# Substitutions in a nanobody designed against bacterial hypoxanthine phosphoribosyltransferase

The target is a bacterial hypoxanthine phosphoribosyltransferase.

Target sequence: MTGFDFATEVISAEDLASRVAELGAAISEDYRGRDPVFVVVLKGSFPFAADLVRHVDFPAEVDFMLLNRFGEGGRVGIAMDLSVPVFDRDVIIVEDVIDTGLTLKVLLRMMRDRGAASVATVALFDKIRRRIADVAIDYRGFEVGDEYLVGYGLDWKGLYRNLPSVWAFLDHDAFVHDPGILADALWG

Starting nanobody, numbered sequentially along the chain: EVQLVESGGGLVQAGGSLRLSCAASGFTSSDYVGTWYRQAPGKEREWVAAIKNESRIGYADSVKGRFTISRDNSKNTVYLQMNSLKPEDTAVYYCNVGIKTSSGLIGHYWGQGTQVTVSS

All structures and effects on binding described here are computational predictions, not measurements.

## 1. T35A, A50Q and G58L

The predicted affinity with T35A in CDR1 and A50Q and G58L in CDR2 is lower than that of the starting design. The changes remove a hydroxyl group and enlarge two very small residues. Neither design settles into a reliable position on the target, so contacts cannot explain the difference. The starting design remains the parent, the best sequence so far.

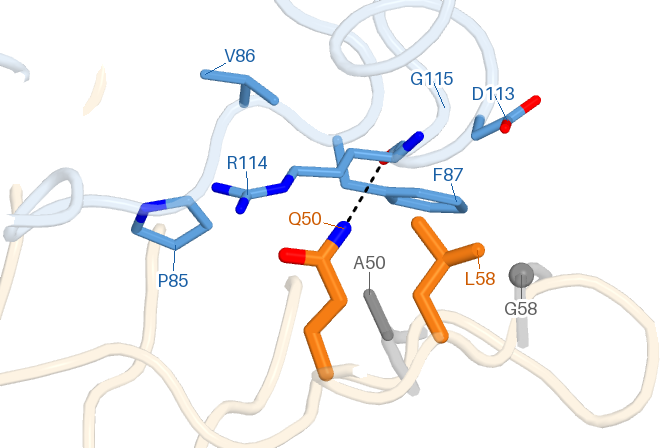
Binder substitutions A50Q and G58L near target P85, F87 and R114, with old side chains in gray, new ones in orange and target residues in blue. Only one of the repeated predictions is pictured each time, with dashes for its possible hydrogen bonds; the text goes by what most predictions agree on, which may be fewer bonds.

## 2. G58A, I99L and L105F

Once G58A in CDR2 and I99L and L105F in CDR3 are in the sequence, predicted affinity is higher. A defined binding mode emerges, in which the methyl group of A58 rests against target F87, a suitable nonpolar partner. F105 only grazes target P59, and L99 makes no lasting contact. No substitution can be credited individually, and all three pass into the new parent.

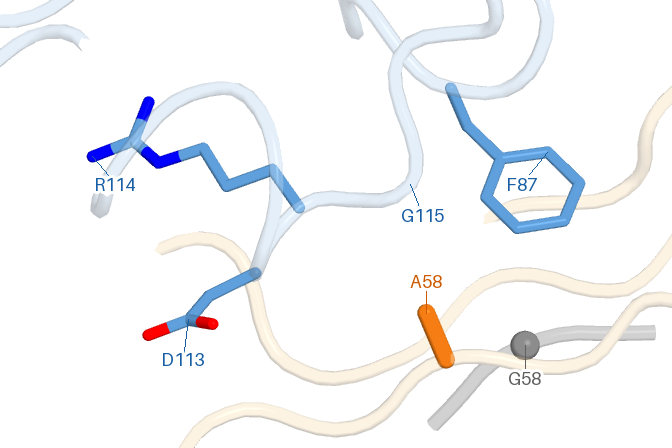
Binder G58A with target F87, D113, R114 and G115.

## 3. K52R, I57T and A58G

With K52R, I57T and A58G in CDR2, the binder is predicted to perform like the parent. Arginine keeps the positive charge at position 52 and its salt bridge to target D88. Position 57 skims target F87 with either side chain, while G58 loses most of alanine's contact with that ring. A new salt bridge between binder K100 and target D35 may compensate. The parent is retained.

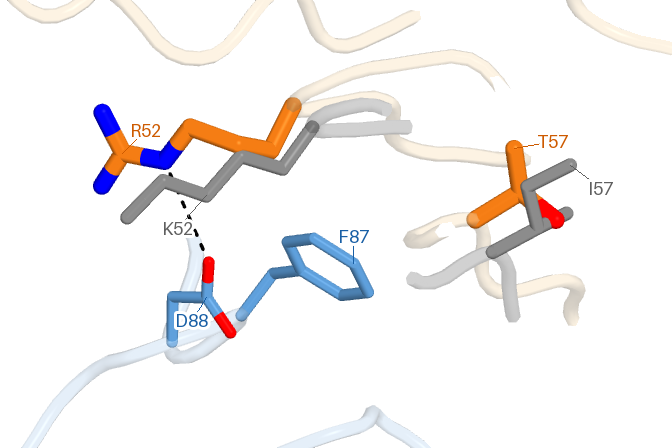
Binder K52R and I57T with target F87 and D88.

## 4. R56N, I57V and N96D

If R56N and I57V are made in CDR2 and N96D in CDR3, the binder is expected to bind far worse. In the parent, R56 lies against target F87, forms a salt bridge with target D88 and hydrogen-bonds to the backbone of target G115. Asparagine lacks both its reach and its charge. Binder I57 is marginal to the interface, but N96 contacts target P85, where a charge could be unwelcome. The variant has no dependable placement and is dropped.

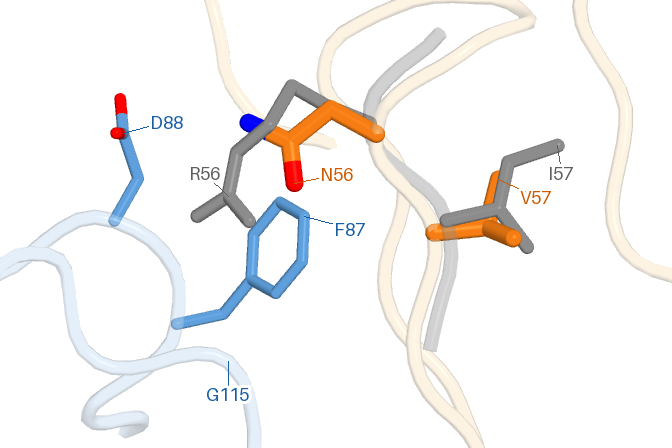
Binder R56N and I57V with target F87, D88 and G115.

## 5. V33L, R56H and H108R

Predicted affinity for V33L, R56H and H108R, one in each CDR, is compromised. The parent's V33 meets target F87, and its H108 hydrogen-bonds to target E61 while resting on target V84 and P85. Longer side chains may fit these sites poorly, and a mostly neutral histidine is unlikely to replace the R56 salt bridge. The binding mode becomes uncertain, and the parent stays.

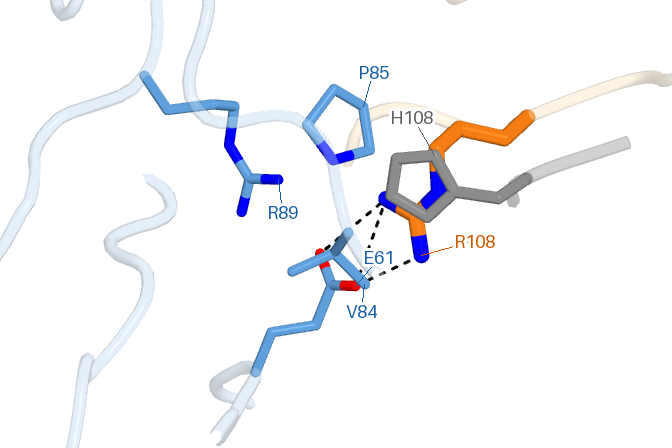
Binder H108R with target E61, V84, P85 and R89.

## 6. A58F

Once A58F alone is in the sequence, predicted affinity is much lower. Alanine fits against target F87, whereas the phenylalanine variant yields no credible complex. Although aromatic rings often pair well, this part of CDR2 probably lacks room for one. A58 is kept.

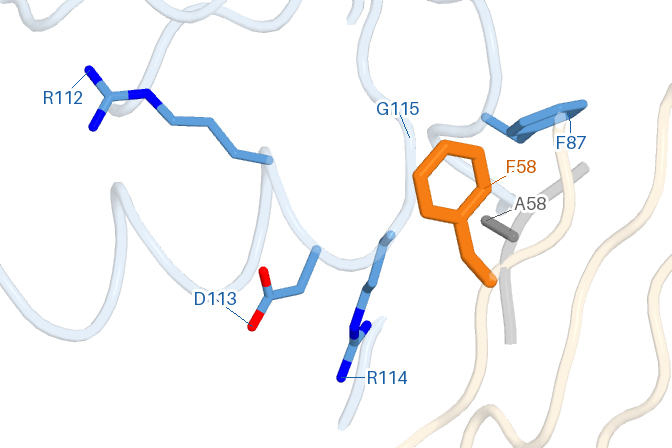
Binder A58F with target F87 and R112 to G115.

## 7. V33I, R56G and A58S

Assessed with V33I, R56G and A58S, the binder falls far below the parent in predicted affinity. All three original residues touch target F87, and the variant can no longer be placed with confidence. Isoleucine adds bulk, serine adds polarity, and glycine removes the side chain that reaches target D88 and G115. Losing arginine is a plausible but unisolated cause, and the set is discarded.

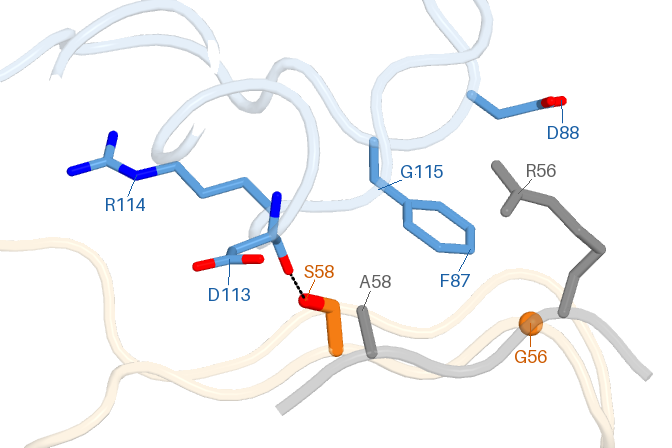
Binder A58S and R56G with target F87, D88, R114 and G115.

## 8. F105R

If F105R is made in CDR3, the binder is predicted to bind about equally well. Where phenylalanine brushes target P59, arginine packs against it, hydrogen-bonds to the backbone of target R34 and P59, and forms a salt bridge with target D35. These contacts bring no clear advantage, perhaps because ordering and desolvating a flexible, charged side chain offsets them. F105 stays.

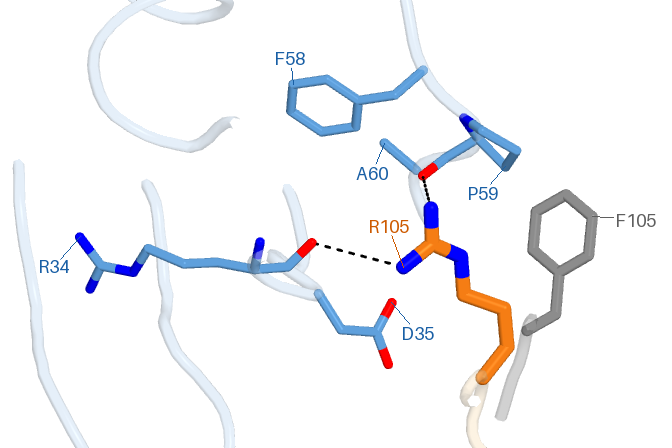
Binder F105R with target R34, D35 and P59.

## 9. A50T

Predicted affinity for A50T is severely compromised. Like A58, this CDR2 alanine sits against target F87, and with threonine the binder loses its defined orientation. Even a small, branched, polar side chain appears to be too much here, consistent with the result for the glutamine-containing variant in step 1. A50 is retained.

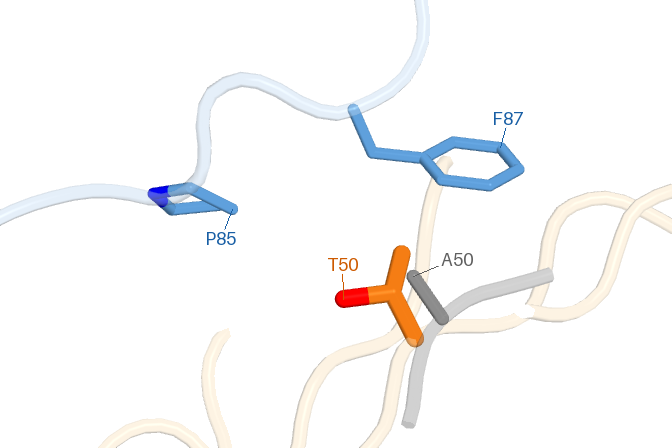
Binder A50T with target P85 and F87.

## 10. V33Y, A58W and I106N

Once V33Y, A58W and I106N are in the sequence, affinity is expected to be far lower. Large rings replace two small residues that contact target F87, while a polar amide in CDR3 replaces the isoleucine lying against target R89. No reliable complex results. Crowding at position 58 could be sufficient, given step 6, and the parent is unchanged.

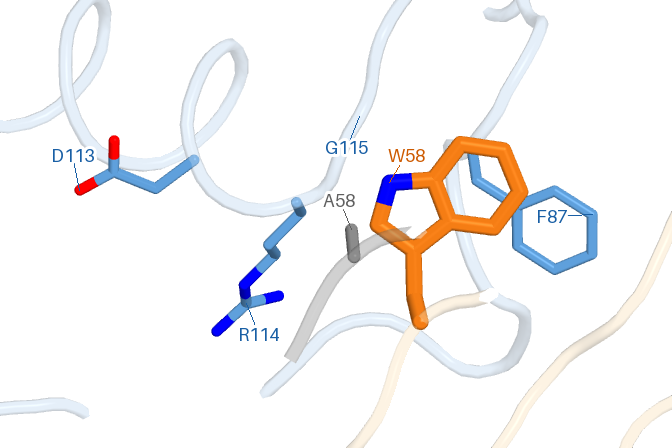
Binder A58W with target F87, D113, R114 and G115.

## 11. A58G, G98A and F105L

Assessed with A58G, G98A and F105L, the binder roughly matches the parent in predicted affinity. G58 again makes only faint contact with target F87, position 98 has no stable contact before or after, and L105 sits more closely against target P59 than phenylalanine does. The salt bridge from binder K100 to target D35 reappears. Position 58 seems to tolerate shrinking better than enlargement, but the set is not adopted.

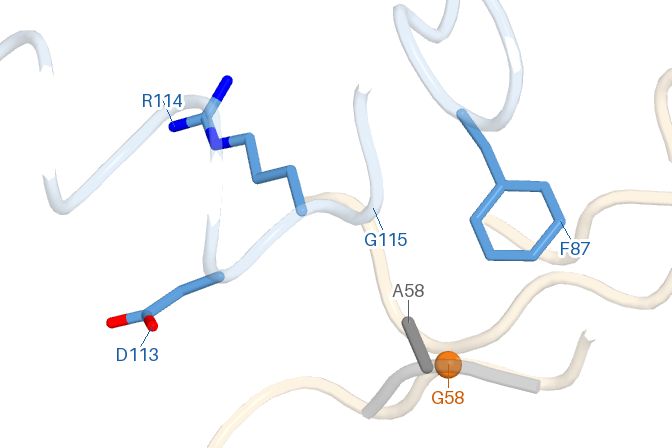
Binder A58G with target F87, D113, R114 and G115.

## 12. I106Y

If I106Y is made, the binder is predicted to bind better. Both residues pack against target R89, but tyrosine offers a broad aromatic face, which generally suits arginine. Binder K100 also gains its salt bridge to target D35, although that bridge accompanies no overall gain in steps 3 and 11. The improvement belongs to this single substitution, and the variant becomes the parent.

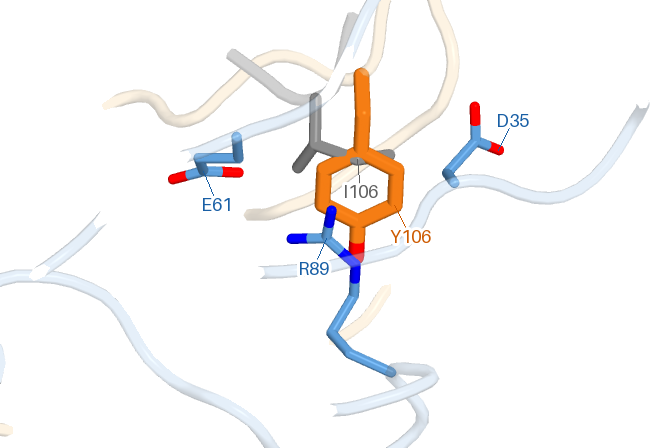
Binder I106Y with target D35, E61 and R89.

## 13. A58G, S102E and Y106R

Predicted affinity for A58G, S102E and Y106R is reduced. R106 forms a salt bridge with target D35 and still contacts target R89, but brings two positive charges together. Binder H108 loses its packing on target P85, G58 weakens the contact with target F87, and position 102 remains unengaged. Because A58G is tolerated in earlier steps, repulsion at position 106 is a reasonable suspect. The parent stays.

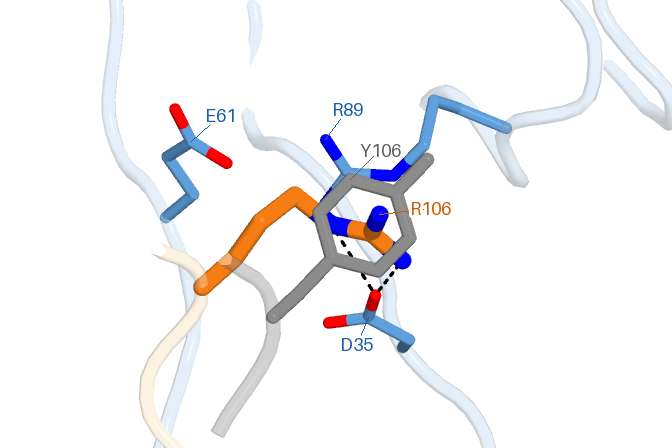
Binder Y106R with target D35, E61 and R89.

## 14. S29T, T101D and Y106T

Once S29T in CDR1 and T101D and Y106T in CDR3 are in the sequence, predicted affinity is lower. Positions 29 and 101 make no persistent target contact in either design. T106 still touches target R89 and adds hydrogen bonds to target D35, including through the backbone. These may not repay the lost ring, although the other substitutions could act indirectly. None is kept.

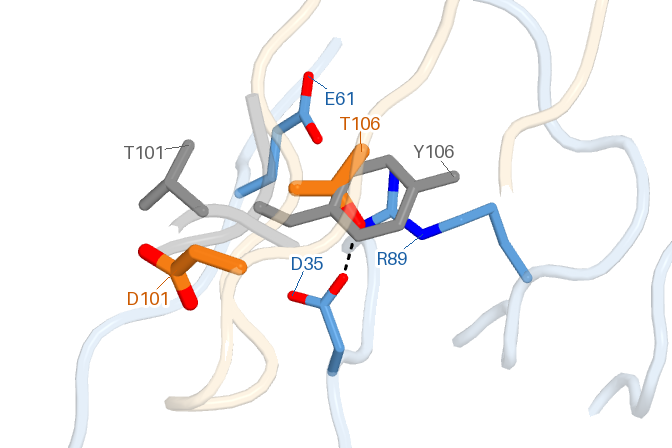
Binder Y106T and T101D with target D35, E61 and R89.

## 15. V33Y, Y59F and Y106D

Assessed with V33Y, Y59F and Y106D, the binder is predicted to underperform the parent by a wide margin. Tyrosine at position 33 may crowd target F87, whereas binder Y59 has only a glancing contact with target D113 to lose. D106 could in principle pair with target R89, but it gives up the ring and lies near the acidic target D35. With no trustworthy complex to examine, the cause remains open, and the variant is rejected.

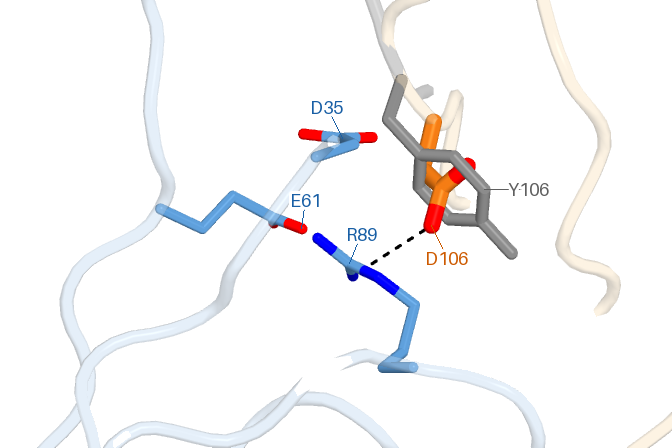
Binder Y106D with target D35, E61 and R89.

## 16. T35L, G98S and Y106I

If T35L, G98S and Y106I are made, the binder is expected to bind better. Leucine replaces threonine against target P85, offering a larger nonpolar surface to the proline ring, which S98 now also touches lightly. The restored I106 contacts target D35 as well as R89. Binder H108 gains packing on target E61 and loses it on V84, while binder Y37 and N96 no longer pack against target P85.

Since tyrosine is favored over isoleucine in step 12, the gain probably comes from T35L, G98S or the combination, rather than the reversion alone. All three enter the new parent.

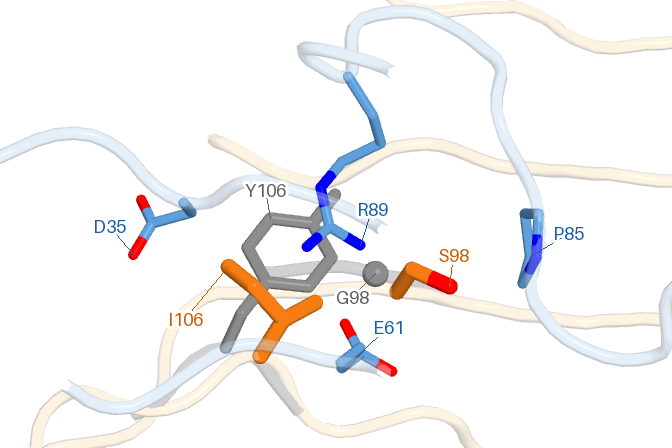
Binder Y106I and G98S with target D35, E61, P85 and R89.

## 17. K52Y, R56S and N96L

Predicted affinity for K52Y, R56S and N96L is greatly reduced. Both CDR2 salt bridges to target D88 disappear, along with the hydrogen bond to the backbone of target G115, and Y52 and S56 merely skim target F87. L96 contacts target P85 more fully than asparagine does, but this apparently cannot offset the lost polar interactions. The parent is retained.

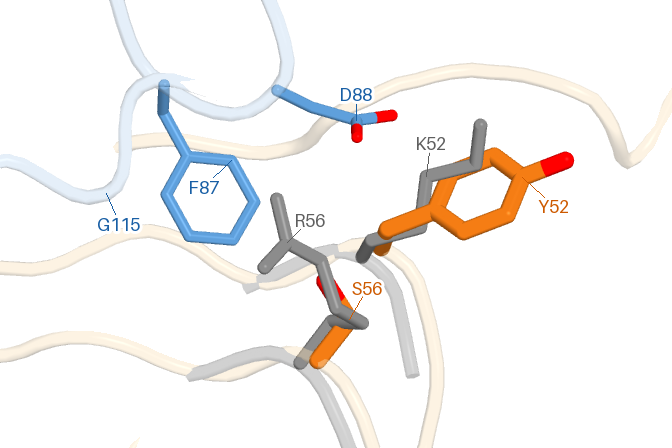
Binder R56S and K52Y with target F87, D88 and G115.

## The final design

The best design is that of step 16, which differs from the start by T35L, G58A, G98S, I99L and L105F. It is predicted to bind far better than the start, although its modelled interface is only moderately certain.

Final sequence: EVQLVESGGGLVQAGGSLRLSCAASGFTSSDYVGLWYRQAPGKEREWVAAIKNESRIAYADSVKGRFTISRDNSKNTVYLQMNSLKPEDTAVYYCNVSLKTSSGFIGHYWGQGTQVTVSS

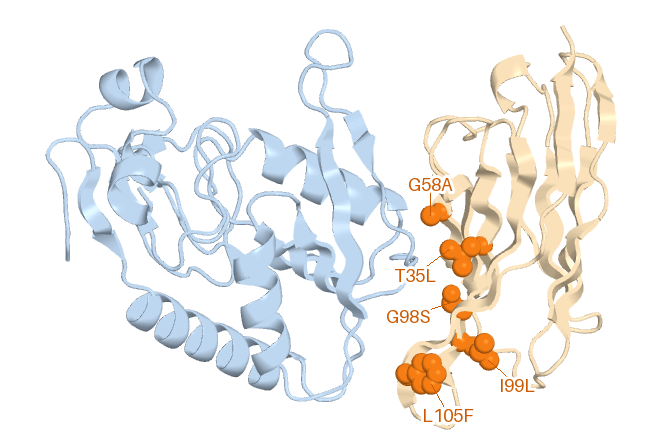
The final complex, with the target in pale blue, the binder in pale orange and side chains that differ from the start as orange spheres.

## What the target asks of a binder

The predictions favor compact, nonpolar side chains around target F87, supplied by binder V33, A50 and A58. Threonine at 50 or phenylalanine at 58 is enough to disrupt the modelled complex. Beside this patch, target D88 favors positive partners: lysine or arginine at binder position 52, and arginine at 56, which also reaches the backbone of target G115. Every variant lacking R56 fares worse, although each carries other substitutions.

Binder L35 and H108 cover target P85, with H108 also hydrogen-bonding to target E61, and binder K100 pairs with target D35. Against target R89, the predictions favor tyrosine or isoleucine at position 106, and variants with charged or small polar residues there fare worse. Framework residues E44 and W47 contact target M80 and R114 respectively, while binder D61 lies near the like-charged target D113; these positions are untested.

Position 105 is permissive, and extra polar contacts there bring no predicted gain. The changes to avoid are those that crowd target F87, remove the positive charges facing target D88, or place another positive charge against target R89.